Client: What surface of the target does this binder cover?

Consultant: It covers a patch of YjbR, a protein from Actinomycetes, made of strands, loops and parts of helices. The patch is rich in arginine, lysine and histidine, with a few hydrophobic side chains among them.

Client: These are the starting sequences.

The target: MTLEEVVRYVESLPHVKRKGTEAQPAWYVHDRLVVRQQDSQTLVIRVPLSRRESLLEEYPDTFGVPPRMEAHHKVEAYLEQAEPQAVRTAIDLAWEMQCRTSGSP

The 74-residue minibinder: NFLVRIFRRMLRRVRRILRILYRINRRIFRILKRHPRPSPAREALAEIHFELHHTIDQFEEIQIDLEDLIRRNQ

Predicted structure:
Amino acid sequence: MTLEEVVRYVESLPHVKRKGTEAQPAWYVHDRLVVRQQDSQTLVIRVPLSRRESLLEEYPDTFGVPPRMEAHHKVEAYLEQAEPQAVRTAIDLAWEMQCRTSGSP
Amino acid sequence: NFLVRIFRRMLRRVRRILRILYRINRRIFRILKRHPRPSPAREALAEIHFELHHTIDQFEEIQIDLEDLIRRNQ
């Protein structure tokens, strides 16, 4: 999956704003992180912990959770070997999670 | 470069704050794992854990911005 495909998808979601730097852009909804480009080949996606294990099981080549991220609501996605539908699903889950928190009075 | 020295000092402070936040986050996560039974106290802690990530994300963004400023001004 290419970064251009990621950008096109995440920026199509409602209320998403780009932040960060040219080399490490990040996308937020209501000031809450959805996805960040960690480096040229790696995304960090803010998935809910309740869905993380099923994503890892279903798409073991797309996603990883290094030890430093175990306690976080996050996965890494490896663009070189990623299934595009898996990445889009993770971005959707992240967006929904962050919209629920921001939209819940 | 004077500005770069300032940015490096700020970056050290941000990194120290992040290390503290990561330690707190890891401790909360382990408590939630050890006590999976639903309860009002557990729900409150899980909400604190979730909100802590918002704070962590913001400091990580500041870290990235400072690293870029240093890189561009060296």
């Amino acid at each position: 999956m290419t970064l251009e495909e990621v950008v096109r998808y995440v920026e199509s979601l409602p209320h998403v704003k780009r932040k960060g730097t040219e080399a490490q852009p990040a996308w937020y909804v209501h000031d809450r992180l959805v996805v960040r480009q960690q480096d040229s080949q790696t995304l960090v996606i803010r998935v809910p912990l309740s869905r993380r294990e099923s994503l890892l099981e279903e798409y073991p080549d797309t996603f990883g959770v290094p030890p430093r991220m175990e306690a976080h609501h996050k996965v890494e996605a490896y663009l070189e070997q990623a299934e595009p539908q898996a990445v889009r699903t993770a971005i959707d889950l992240a967006w929904e999670m962050q919209c629920r928190t921001s939209g819940s009075p | 470069n004077f500005l770069v020295r300032i940015f490096r000092r700020m970056l050290r402070r941000v990194r120290r704050i992040l290390r503290i936040l990561y330690r707190i986050n890891r401790r909360i996560f382990r408590i939630l794992k050890r006590h999976p039974r639903p309860s009002p106290a557990r729900e409150a802690l899980a909400e604190i854990h979730f909100e802590l990530h918002h704070t962590i994300d913001q400091f990580e963004e500041i870290q990235i911005d400072l690293e870029d400023l240093i890189r561009r001004n060296q």

How do they fit together?

Consultant: The binder's first helix lies against the target's Leu49, Glu70, Ala71 and His72. Its second helix runs across the rest of the patch, where the binder's Asp57, Glu60 and Glu61 form salt bridges with basic residues. All the structures and binding effects here are computed by a prediction model, not measured in a laboratory.

Client: Each mutant is made from the best binder so far, the parent, and compared with it. What does His53Asn do?

Consultant: Predicted affinity rises, and this mutant becomes the parent. In the second helix, His53 packs against the target's Arg46, His72 and His73 and hydrogen-bonds to the backbone of Ala71. Asn53 still touches Arg46 and His73 but bonds to the His73 backbone instead. The binder's His49 also gains a hydrogen bond to His73, while its His54 loses one to the target's Asp31 backbone. A smaller polar group seems to fit this loop better.

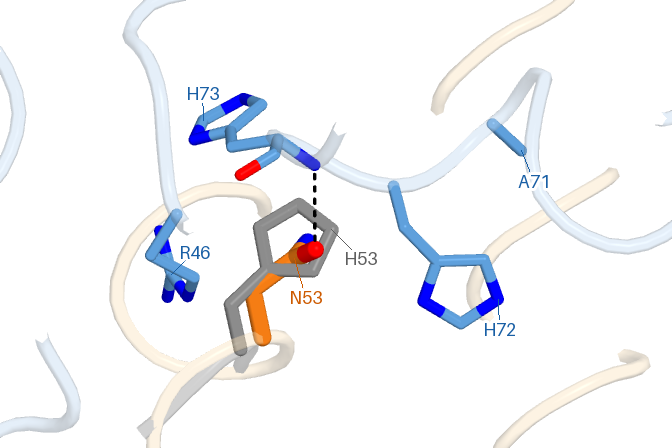
His53Asn beside the target's Arg46, Ala71, His72 and His73, with the old side chain gray, the new one orange and target residues blue. Each close-up shows one of several predicted models, with close polar atoms joined by dashes; some don't hold up in repeat predictions, and the text doesn't count them.

Client: And Glu51Lys/Glu67Asp?

Consultant: That is a poorer predicted binder, so neither mutation is kept. Glu51 forms a salt bridge with the target's Arg32, whereas Lys51 finds no stable partner. Position 67 makes no lasting contact with either side chain. Reversing a charge near an arginine is the likelier cause, but the two mutations are not separated.

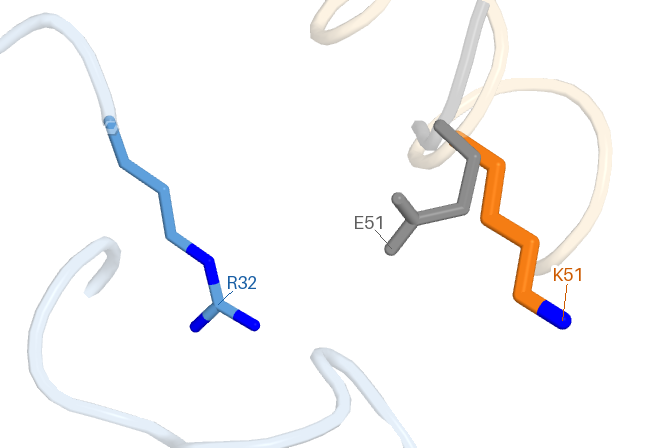
Glu51Lys and the target's Arg32.

Client: What happens with His54Asn?

Consultant: It is superior by the score and is carried forward. In the parent, His54 only rests against the target's Arg32. Asn54 hydrogen-bonds to the target's Arg46 and Gln98 instead. An amide can both accept and donate hydrogen bonds, and it probably has the right reach for this polar pair.

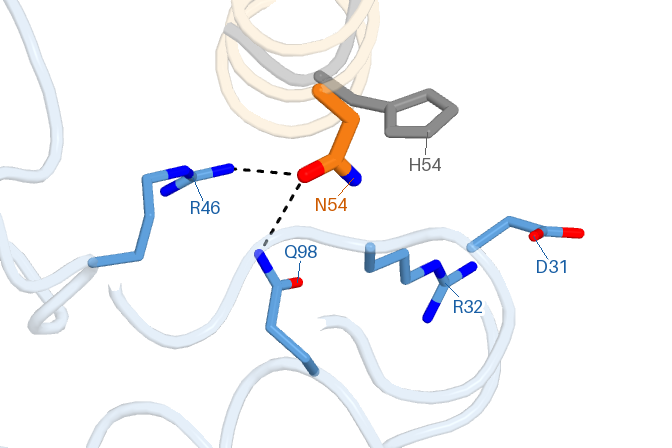
His54Asn with the target's Asp31, Arg32, Arg46 and Gln98.

Client: How about Gln58His, one turn along the helix?

Consultant: Predicted affinity is about the same, and the parent stands. Both side chains hydrogen-bond to the backbone of the target's Asp31. The histidine ring adds packing against Asp31 and the target's Tyr28, without an evident benefit.

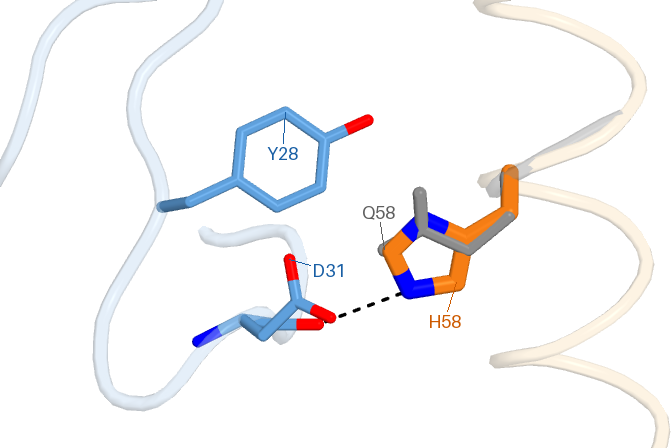
Gln58His near the target's Tyr28 and Asp31.

Client: Does Asp65Ser make a difference?

Consultant: The score hardly moves, so Asp65 stays. It only grazes the target's Gly20 and Thr21, and serine grazes just Thr21. At this edge of the interface, the charge seems to contribute little.

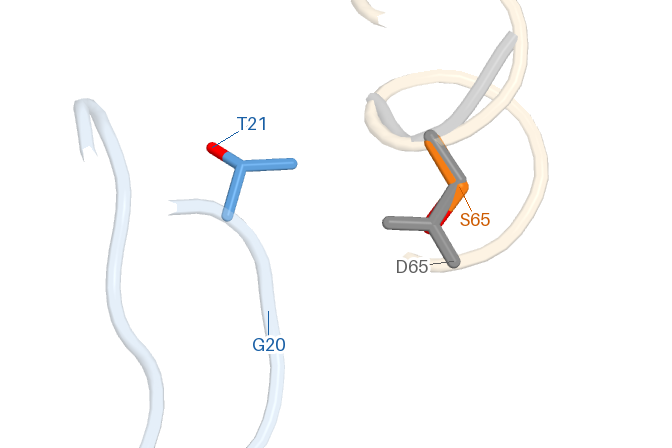
Asp65Ser beside the target's Gly20 and Thr21.

Client: What about the pair Asn53Asp/Gln58His?

Consultant: This is a better predicted binder, and both mutations enter the parent. Asp53 keeps the hydrogen bond to the target's His73 backbone, adds bonds to the His72 and His73 side chains, and packs against His72 rather than His73. His58 again lies against the target's Tyr28 and Asp31. Nearby, the binder's Asn25 and Arg26 gain packing on the target's His72 and Ala71, respectively, and its His49 trades a hydrogen bond to His73 for packing.

Since Gln58His alone is neutral in the same parent, Asp53 probably supplies the gain, though the two could cooperate. A carboxylate is a good acceptor for histidine NH groups and suits the basic surroundings.

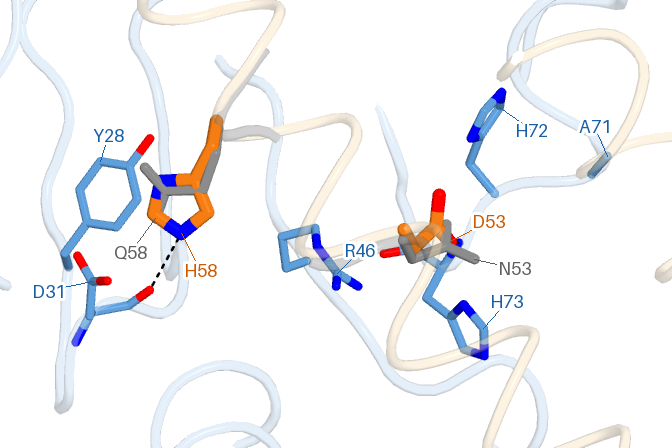
Asn53Asp/Gln58His with the target's Tyr28, Asp31, Arg46, Ala71, His72 and His73.

Client: In the first helix, how does Arg26Tyr/Phe29Arg fare?

Consultant: It comes out level with the parent by the score, and is not adopted. Phe29 packs against the target's Leu49, Glu70 and Ala71. Arg29 keeps the Leu49 and Ala71 contacts and forms a salt bridge with Glu70, but brings its positive charge close to the target's Arg52. Tyr26 only brushes Ala71, where Arg26 packs. Gains and losses may cancel, although the pair cannot show what each mutation contributes.

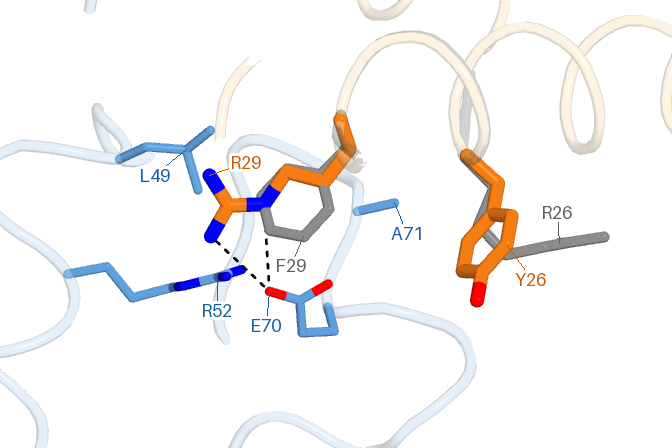
Arg26Tyr/Phe29Arg with the target's Leu49, Arg52, Glu70 and Ala71.

Client: Back in the second helix, what does Glu61Ile do?

Consultant: Predicted affinity falls, and Glu61 is retained. The glutamate forms a salt bridge with the target's Arg36, hydrogen-bonds to Tyr28 and the Gly20 backbone, and packs against Tyr28. Isoleucine can make none of those polar bonds and scarcely reaches the target's Ala26, Tyr28 and Arg36. The binder's Asp57 also loses its backbone hydrogen bond to Arg36, and its His58 stops packing on the target's Asp31. The glutamate appears to hold a small network together.

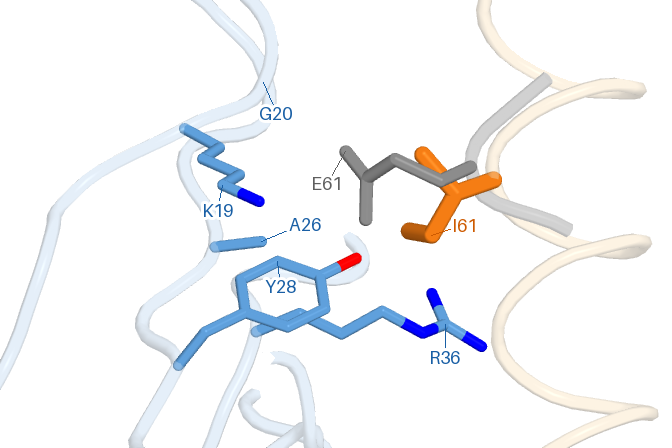
Glu61Ile among the target's Lys19, Gly20, Ala26, Tyr28 and Arg36.

Client: And Phe29Tyr?

Consultant: It is neither a better nor a poorer predicted binder, so Phe29 remains. Both rings lie on the target's Leu49, Glu70 and Ala71, and the added hydroxyl picks up no hydrogen bond to the target.

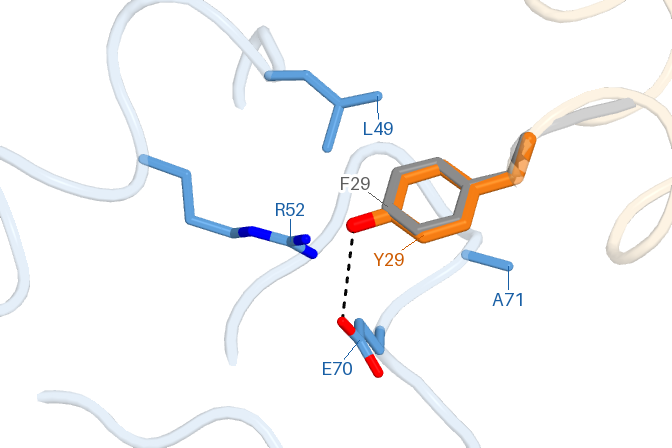
Phe29Tyr with the target's Leu49, Arg52, Glu70 and Ala71.

Client: What comes of Glu47Leu?

Consultant: Predicted affinity holds steady, and the parent is unchanged. Either side chain just skims the target's Gly103, in a loop near the end of the chain. Leucine apparently finds too little surface there to bury itself against.

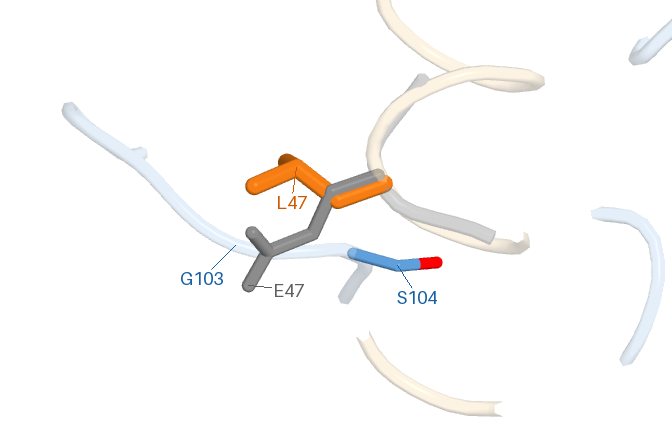
Glu47Leu near the target's Gly103 and Ser104.

Client: How does His58Phe compare?

Consultant: By the score it is about equal, and His58 stays. Phe58 makes no steady contact, giving up the packing on the target's Tyr28 and Asp31 and the hydrogen bond to the Asp31 backbone. The binder's Arg26 also loses its packing on the target's Ala71. The contacts don't explain why this costs so little, but glutamine, histidine and phenylalanine all seem acceptable here.

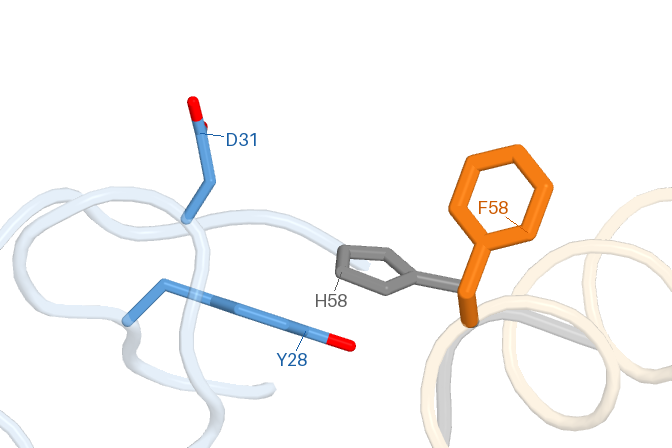
His58Phe beside the target's Tyr28 and Asp31.

Client: What about Asn54Phe?

Consultant: Predicted affinity falls sharply, so the parent keeps Asn54. The hydrogen bonds to the target's Arg46 and Gln98 disappear, and the ring rests on Arg32, as histidine does at this position. There are gains elsewhere: the binder's Phe50 packs on the target's Thr101, and its Asp53 packs and forms a salt bridge with Arg46. They do not compensate. With both rings inferior to asparagine by the score, the site seems to need a compact side chain that makes those two bonds.

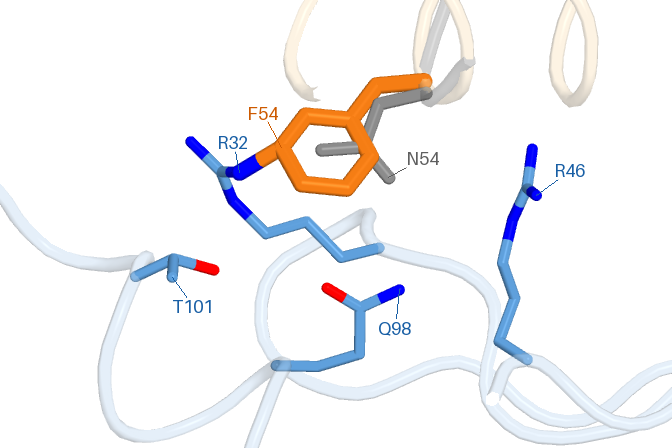
Asn54Phe with the target's Arg32, Arg46, Gln98 and Thr101.

Client: And Asp65Glu?

Consultant: There is no real change in predicted affinity, and it is not kept. The longer acid still makes only glancing contact with the target's Gly20 and Thr21. The binder's Arg26 loses its packing on the target's Ala71, again at no apparent cost.

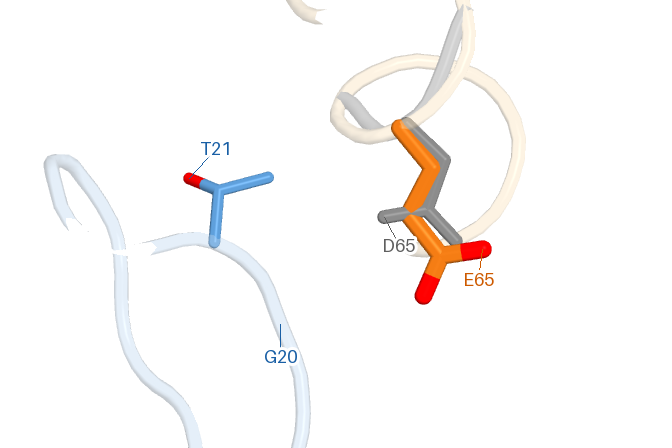
Asp65Glu next to the target's Gly20 and Thr21.

Client: What does Arg26His do?

Consultant: It ties with the parent as a predicted binder, leaving Arg26 in place. Histidine packs against the target's Ala71 just as arginine does, so this small contact does not seem to require a long, charged side chain.

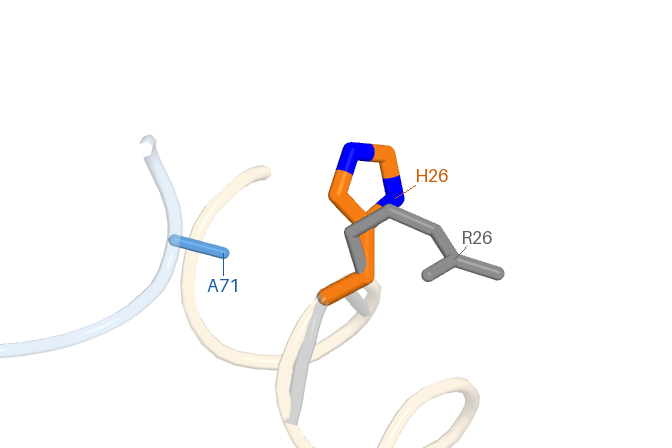
Arg26His and the target's Ala71.

Client: How about its neighbor, with Asn25Gln?

Consultant: The score is much the same, and Asn25 stays. Asparagine hydrogen-bonds to the target's His72 and the Ala71 backbone, and packs on His72. Glutamine, one carbon longer, loses both bonds but packs against both residues. Either the packing compensates or those bonds are worth little.

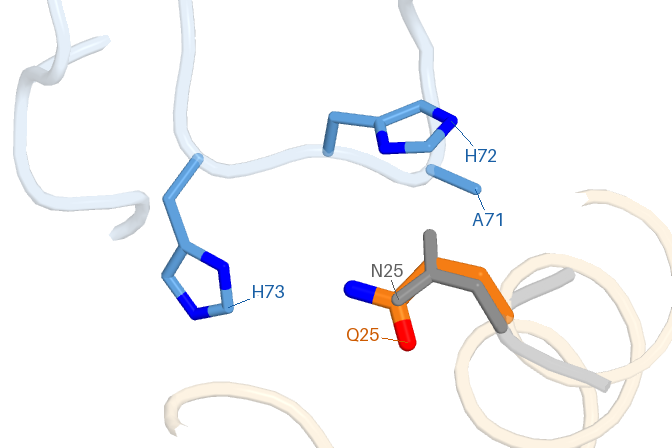
Asn25Gln with the target's Ala71, His72 and His73.

Client: And Arg26Glu?

Consultant: Predicted affinity is essentially unchanged, so the parent stands. Glu26 only brushes the target's Ala71. That even a charge reversal is tolerated suggests this position is peripheral.

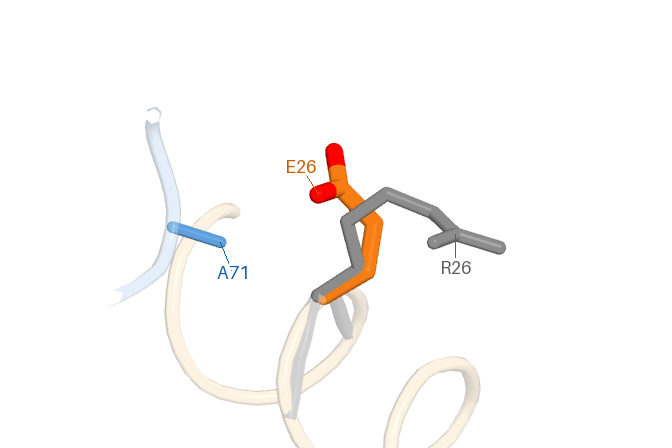
Arg26Glu beside the target's Ala71.

Client: Which design is best overall?

Consultant: The one carrying His53Asp/His54Asn/Gln58His. It is a far better predicted binder than the start, and its interface is modelled with confidence.

Its sequence is: NFLVRIFRRMLRRVRRILRILYRINRRIFRILKRHPRPSPAREALAEIHFELDNTIDHFEEIQIDLEDLIRRNQ

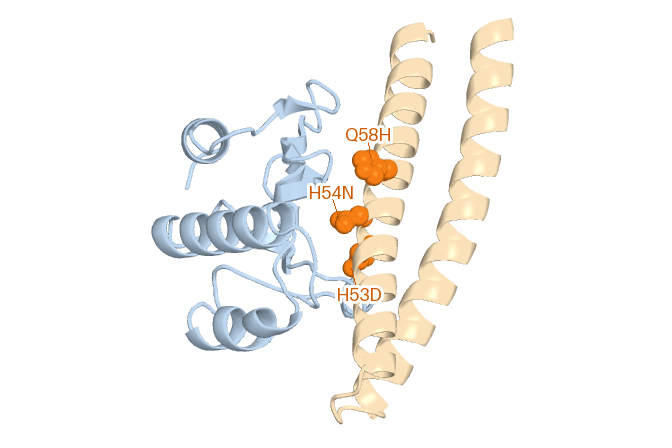
The whole final complex, with the target pale blue, the binder pale orange and the side chains that differ from the start as orange spheres.

Client: So what does this target want from a binder?

Consultant: The predictions favor short polar and acidic side chains along the middle of the second helix. They favor aspartate at binder position 53, bonding to the target's His72 and His73; asparagine at 54, bonding to Arg46 and Gln98; and glutamate at 61, linking Gly20, Tyr28 and Arg36.

The binder's Asp57 forms salt bridges with the target's Arg46 and Lys74, and its Glu60 with Arg36 and Lys74. Its Phe50 packs against the target's His73, Met97, Gln98 and Pro105. None of these three is mutated, so their importance is inferred from contacts alone. Binder position 29 covers the target's Leu49 and Ala71 with either phenylalanine or tyrosine, while positions 25, 26, 47, 58 and 65 tolerate the changes tried, with little predicted gain or loss.

The predictions argue against rings at 53 and especially 54, against a hydrophobic replacement for Glu61 and, less certainly, against a positive charge at 51 near the target's Arg32.